Biochemist: We start with a 63-residue minibinder against an N-acetyltransferase from Listeria.

Target: MENRKQMIKTERLFLSEMTLADTEILFGYWSDDSVTRYMNIEPFQSLQPVEEMIRMLRQLEIEGKALRCVIILQATGEIIGTCGFNYIDHENHRAEIAYDLGTRFWKRGYATEAVRALMEWGKESFELHRIEAKVDPRNSASIALLEKLGFSKEGLLRDYEKIGETYQDVQLFSWIDEIQ

Starting design: MSEKVKKIAEKNSQALPFSYASLAKLVEEAGLSKEEQKELIRVFLNKPLPRPARYVYEELLKE

Predicted complex (target, then binder):
């Protein structure tokens, strides 16, 4: 078994490098309609596109353009979801954060714990000044999490994304590192 | 839209090429021109995509 790079340790979690060995586990989460409902993607139907996604995410990380970690529960060693930056703009010191958890792990504070730690790590590692989040306005759980973490609502982007034959609104949130 | 682009898009409707290497392979095997490649990318952008993949495809259209 190849050792994976652990990037961050929290009270209950590891945030660690995503690898191709994770394909089957992530397919389990990313084929679940409840998990993907507000991720602006359709649930995956097979393993091959998940493997392609992991390869893309790994390449983007190597290029410094994005980052996606697996979230591992320390107590069990189980992968419970993912989090990361959809893009990293090094020139302007900003990034967009995203996360997902398997439904069994919802409402346990894991997402808040993971995202908070990732934000702190991103500030140190990439000198981030601004962290954005784009969420479906109907995703009240994610909105509550972002507000708890100190994100501010900046605006509603009407008909921002086309999904099939329909257009979806996106709520833009931001967190700004205040210099005092 | 080119018939080559339409056929490739249909074959890949459920398993989009998320990596540059996989996209490059489709383009090469089908003999797509640069303009046909851009048209295929536009078709993929109309699909539900995770935002990292969407950003990559948008960048490729700029070239």
């Amino acid at each position: 078994m190849e050792n994976r790079k652990q990037m961050i340790k929290t009270e209950r979690l590891f945030l660690s490098e995503m690898t191709l060995a994770d394909t089957e586990i992530l397919f389990g989460y990313w084929s679940d309609d409840s998990v993907t409902r507000y991720m602006n993607i359709e649930p995956f139907q097979s393993l091959q596109p998940v493997e392609e996604m992991i390869r893309m995410l790994r390449q983007l990380e190597i290029e410094g353009k994005a980052l996606r970690c697996v979230i591992i529960l320390q107590a069990t060693g189980e992968i419970i979801g993912t989090c990361g930056f959809n893009y990293i703009d090094h020139e302007n010191h900003r990034a967009e954060i995203a996360y997902d958890l398997g439904t069994r792990f919802w409402k346990r504070g894991y997402a808040t714990e993971a995202v908070r730690a990732l934000m702190e790590w991103g500030k140190e590692s990439f000198e981030l000044h601004r962290i954005e989040a784009k969420v479906d306005p109907r995703n009240s759980a994610s909105i509550a999490l972002l507000e708890k973490l100190g994100f501010s609502k900046e605006g509603l982007l009407r008909d921002y994304e086309k999904i099939g034959e329909t257009y979806q609104d996106v709520q833009l949130f931001s967190w700004i590192d205040e210099i005092q | 839209m080119s018939e080559k682009v339409k056929k490739i898009a249909e074959k890949n409707s459920q398993a989009l090429p998320f990596s540059y290497a996989s996209l490059a392979k489709l383009v090469e095997e089908a003999g797509l021109s640069k303009e046909e490649q851009k048209e295929l990318i536009r078709v993929f952008l109309n699909k539900p995509l995770p935002r990292p993949a969407r950003y990559v495809y948008e960048e490729l259209l700029k070239e």

How does it sit?

Structural biologist: Every structure and binding effect discussed here is computed rather than measured. The binder's F18 loop rests against target F44, P49, E52 and M53, while binder P48 to P50 run alongside target N40 to E42. From the binder's fourth helix, R51 forms a salt bridge with target E161, Y55 hydrogen-bonds to target E96 and K134, and P52 and V56 meet target L57 and L60, respectively.

Biochemist: What does R51E+Y55W do?

Structural biologist: It is predicted to be severely damaging, and no reliable pose emerges. Glutamate would face the negative charge of target E161, and tryptophan lacks tyrosine's hydrogen-bonding hydroxyl. Either could be responsible. The starting sequence remains the working design.

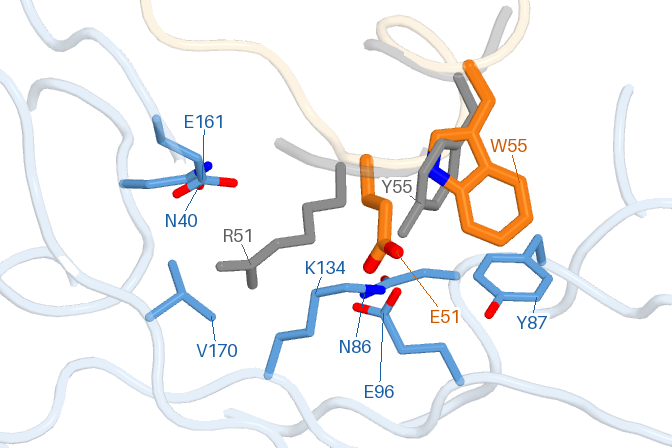
R51E+Y55W laid onto the earlier pose, with old side chains gray, new ones orange, and target residues, including E96, K134 and E161, blue. In every panel, a dashed line is a polar contact in that particular model; the discussion ignores those that don't recur across predictions.

Biochemist: And F18L+A53V?

Structural biologist: This outperforms the start in silico and becomes the working design. Leucine keeps phenylalanine's partners and adds a backbone hydrogen bond to target E52. Valine only grazes target M53 and M56, while binder Y20 settles against that M56. Neither substitution can take sole credit.

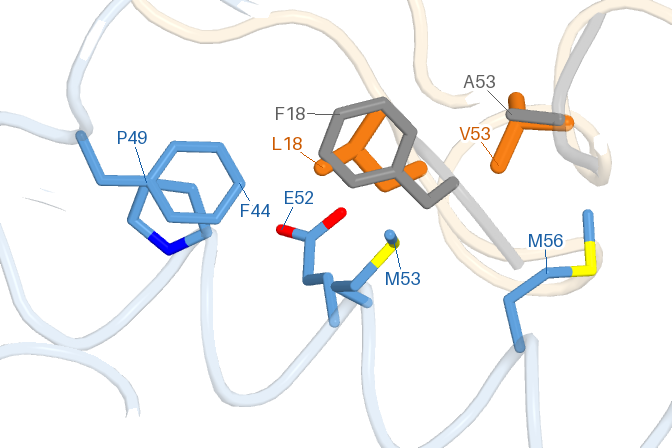
F18L+A53V beside target F44, P49, E52, M53 and M56.

Biochemist: What about P17V?

Structural biologist: It is predicted to be tolerated, without benefit, and is not kept. Proline scarcely reaches target E52, whereas valine lies against both E52 and M53. However, binder L18 leaves target F44 and P49, so gains and losses around the loop may cancel.

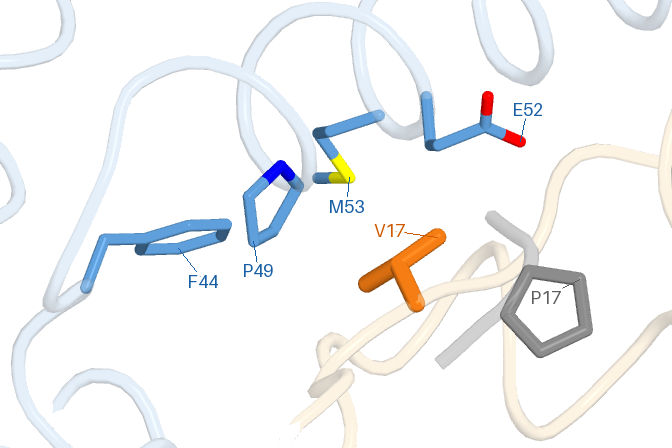
P17V near target E52 and M53, with the old binder laid onto the new pose.

Biochemist: How does L18E+V53G fare?

Structural biologist: It underperforms badly in silico and is dropped, with no dependable placement on the target. Glutamate would put a charge beside target F44, M53 and the acidic E52, and glycine may loosen the binder's helix.

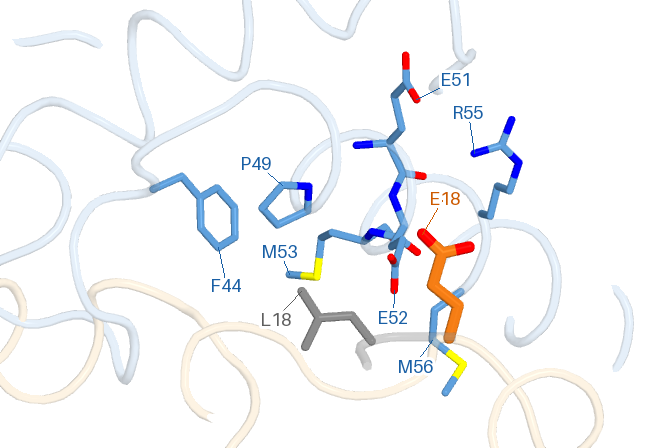
L18E laid onto the earlier pose, near target F44, E52 and M53.

Biochemist: And P50Y+Y55Q?

Structural biologist: The pair is predicted to be damaging, so the working design stands. Tyrosine keeps proline's contacts with target I41 and M53, reaches M39 and L57, and hydrogen-bonds to R68. But glutamine loses the hydrogen bonds to target E96 and K134, and binder L18 sheds contacts too. Those losses may outweigh the added packing.

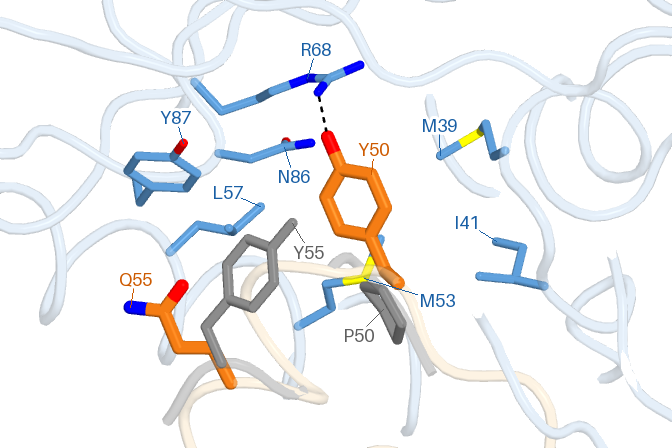
P50Y+Y55Q among target M39, I41, R68, N86 and Y87.

Biochemist: What happens with the reversal L18F?

Structural biologist: It performs about equally in silico, and leucine stays. Both side chains cover target F44, E52 and M53, and binder S19 takes over hydrogen bonding to that E52. Either hydrophobic residue seems to suit this patch.

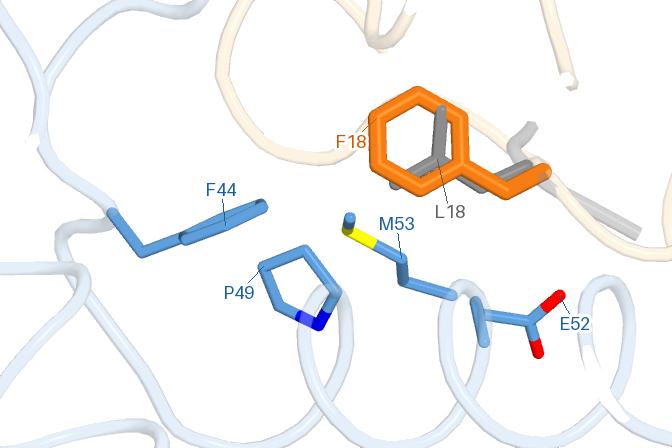
L18F beside target F44, P49, E52 and M53.

Biochemist: And N46Q?

Structural biologist: That substitution is predicted to be advantageous and is carried forward. Both residues make the same hydrogen bond, backbone to backbone, with target G164, so the contacts leave the gain unexplained.

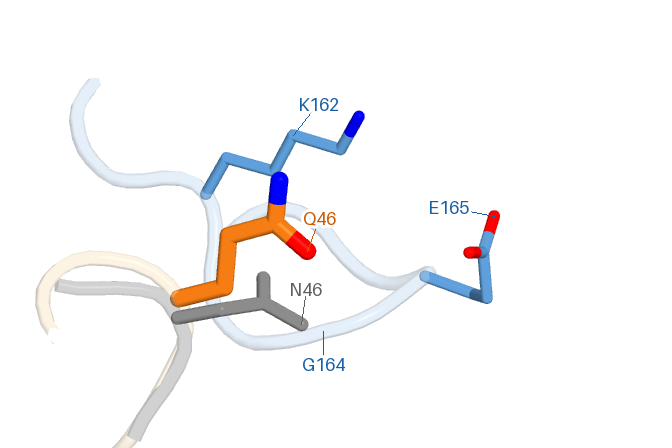
N46Q near target K162, G164 and E165.

Biochemist: What about L18F+S19A?

Structural biologist: This design outperforms the working design in silico and replaces it. Position 18 trades target P49 for M53, alanine largely withdraws from target E52, and binder S22 loses its hydrogen bond there. Meanwhile, binder Q14 meets target F44 and P49 and hydrogen-bonds to the Q45 backbone. Since L18F alone is neutral in the earlier background, S19A or the combination may help by resettling the loop.

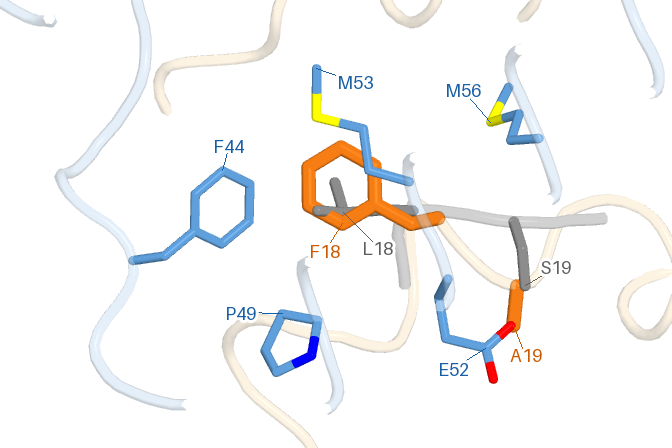
L18F+S19A beside target F44, P49, E52 and M53.

Biochemist: What does Y55M do?

Structural biologist: It is predicted to be highly damaging and is discarded, since no convincing complex forms. Tyrosine lies against target N86 and Y87 while hydrogen-bonding to E96 and K134. Methionine offers neither ring nor hydroxyl, which suggests that hydrophobic bulk alone is insufficient.

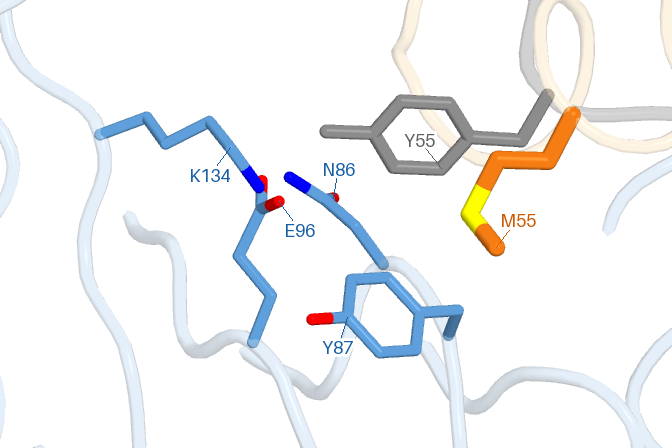
Y55M with target N86, Y87, E96 and K134.

Biochemist: And Y20W+V56A?

Structural biologist: The pair is predicted to be tolerated but brings no gain, so it is left behind. Like tyrosine, tryptophan covers target M56, Q59 and L60 and hydrogen-bonds to E63. Alanine loses target M56 but still reaches L60. Preserving most contacts probably explains the tie.

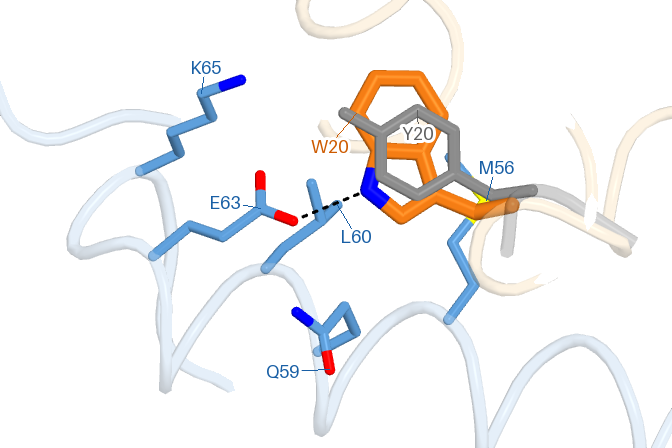
Y20W against target M56, Q59, L60 and E63.

Biochemist: How about the reversal V53A?

Structural biologist: In silico it outperforms the working design, and it is kept. Alanine still touches target M56. Binder A21 gains target R55 and Q59, while binder P48 and V56 lose target I163 and M56, respectively. The smaller residue may let this version of the loop settle closer, though valine's part in an earlier improvement suggests that context matters.

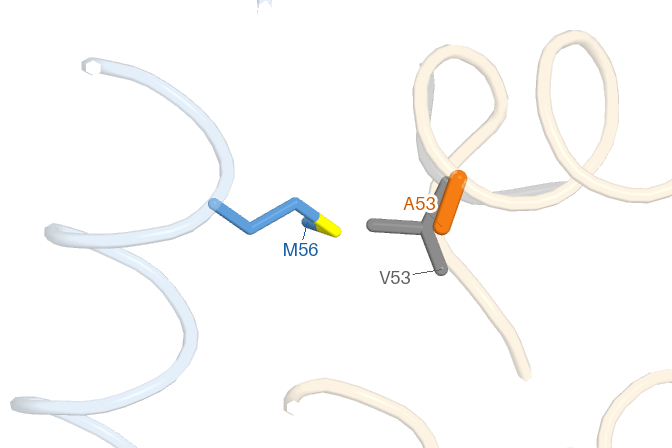
V53A beside target M56.

Biochemist: And A15F+Y20L?

Structural biologist: That design underperforms by a wide margin in silico and is set aside. Where alanine fits against target Q48 and P49, phenylalanine merely brushes Q48. Leucine retains target M56 but gives up Q59, L60 and the E63 hydrogen bond. Binder A21 also loses its contacts. Either substitution could be unseating the loop.

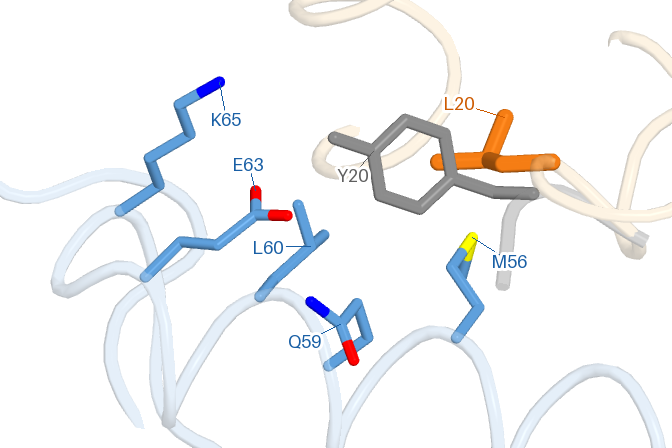
Y20L with target M56, Q59, L60 and E63.

Biochemist: What about Q14I+P52K?

Structural biologist: It is predicted to be very damaging and is not adopted. Without a trustworthy pose, explanations are tentative. Isoleucine cannot reproduce glutamine's side-chain hydrogen bond to the target Q45 backbone, and lysine brings length and charge where compact proline meets target L57, near the positive R68.

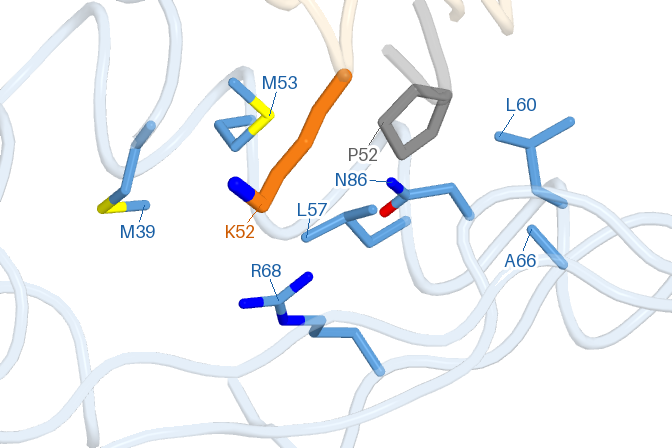
P52K among target L57, L60, R68 and N86.

Biochemist: And A15G+L49I?

Structural biologist: It strongly underperforms in silico, leaving the working design unchanged. Isoleucine preserves the backbone hydrogen bond with target N40, but glycine loses target Q48 and P49, and binder Y20 lets go of target Q59, L60 and E63. A more flexible loop is a plausible cause, although isoleucine may contribute.

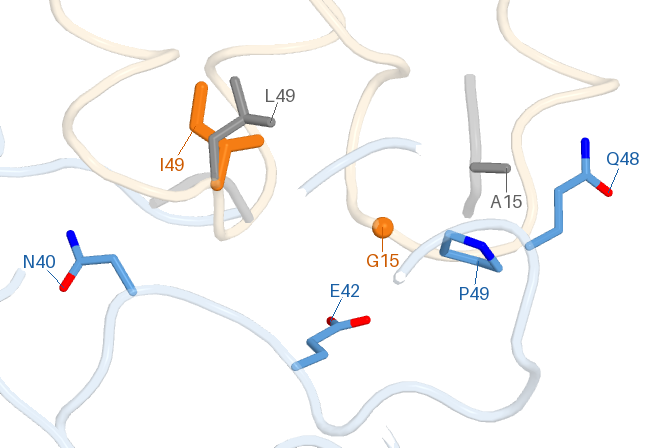
A15G+L49I near target N40, E42, Q48 and P49.

Biochemist: How does Y20G+R51N fare?

Structural biologist: These substitutions are predicted to be severely damaging and are not kept. Glycine gives up all of tyrosine's contacts along the target helix. Asparagine hydrogen-bonds to target E96 but forfeits arginine's salt bridge to E161 and hydrogen bond to the K134 backbone, presumably because it is short and uncharged. The two effects cannot be separated.

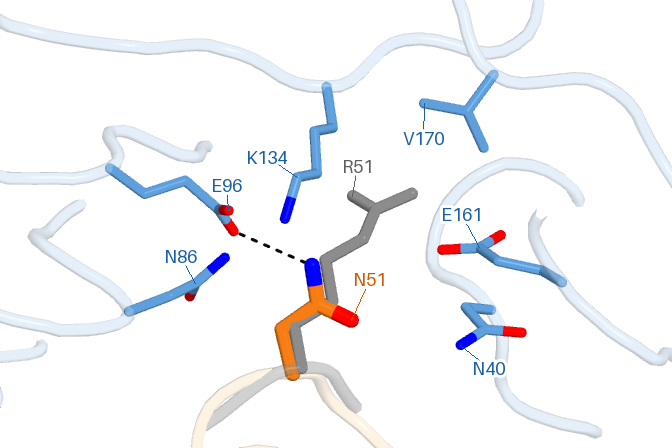
R51N with target N86, E96, K134 and E161.

Biochemist: Which design is best overall?

Structural biologist: The one left after V53A, which far outperforms the start in silico and has a confidently predicted interface. Positions 18 and 53 have reverted, so its net change is just S19A+N46Q.

Final design: MSEKVKKIAEKNSQALPFAYASLAKLVEEAGLSKEEQKELIRVFLQKPLPRPARYVYEELLKE

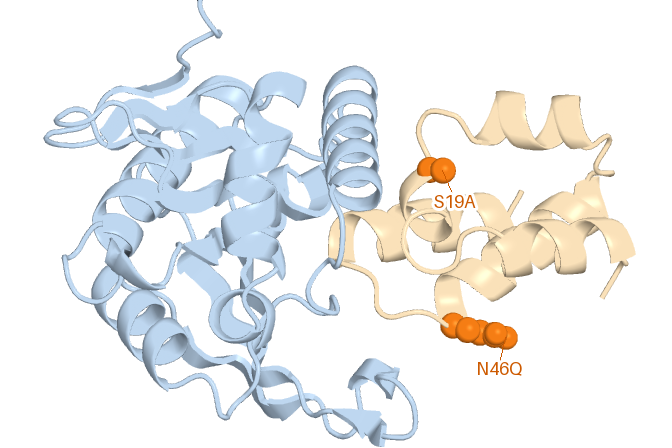
The whole final complex, with the target pale blue, the binder pale orange, and the S19A+N46Q side chains as orange spheres.

Biochemist: So what does this target want from a binder?

Structural biologist: The predictions favor two gripping regions. On the binder's fourth helix, they favor Y55, whose ring and hydroxyl meet target N86, Y87, E96 and K134, and a long, positive R51 reaching target E161. Compact P52 and A53 fit nearby, and the preceding L49 backbone pairs with target N40.

In the binder's earlier loop, they favor phenylalanine or leucine at 18 against target F44, and a hydrogen-bonding aromatic, tyrosine or tryptophan, at 20, spanning target M56 to E63. Around these, they favor a polar Q14 and small alanines at 15 and 19. Glutamine is preferred at binder position 46, for reasons that remain unclear.

The clearest thing to avoid is replacing binder Y55. The predictions also disfavor designs with charge at binder positions 18 or 52, an acidic or short residue at 51, no aromatic at 20, bulk at 15, or glycine at 15 or 53, though those warnings all rest on paired substitutions.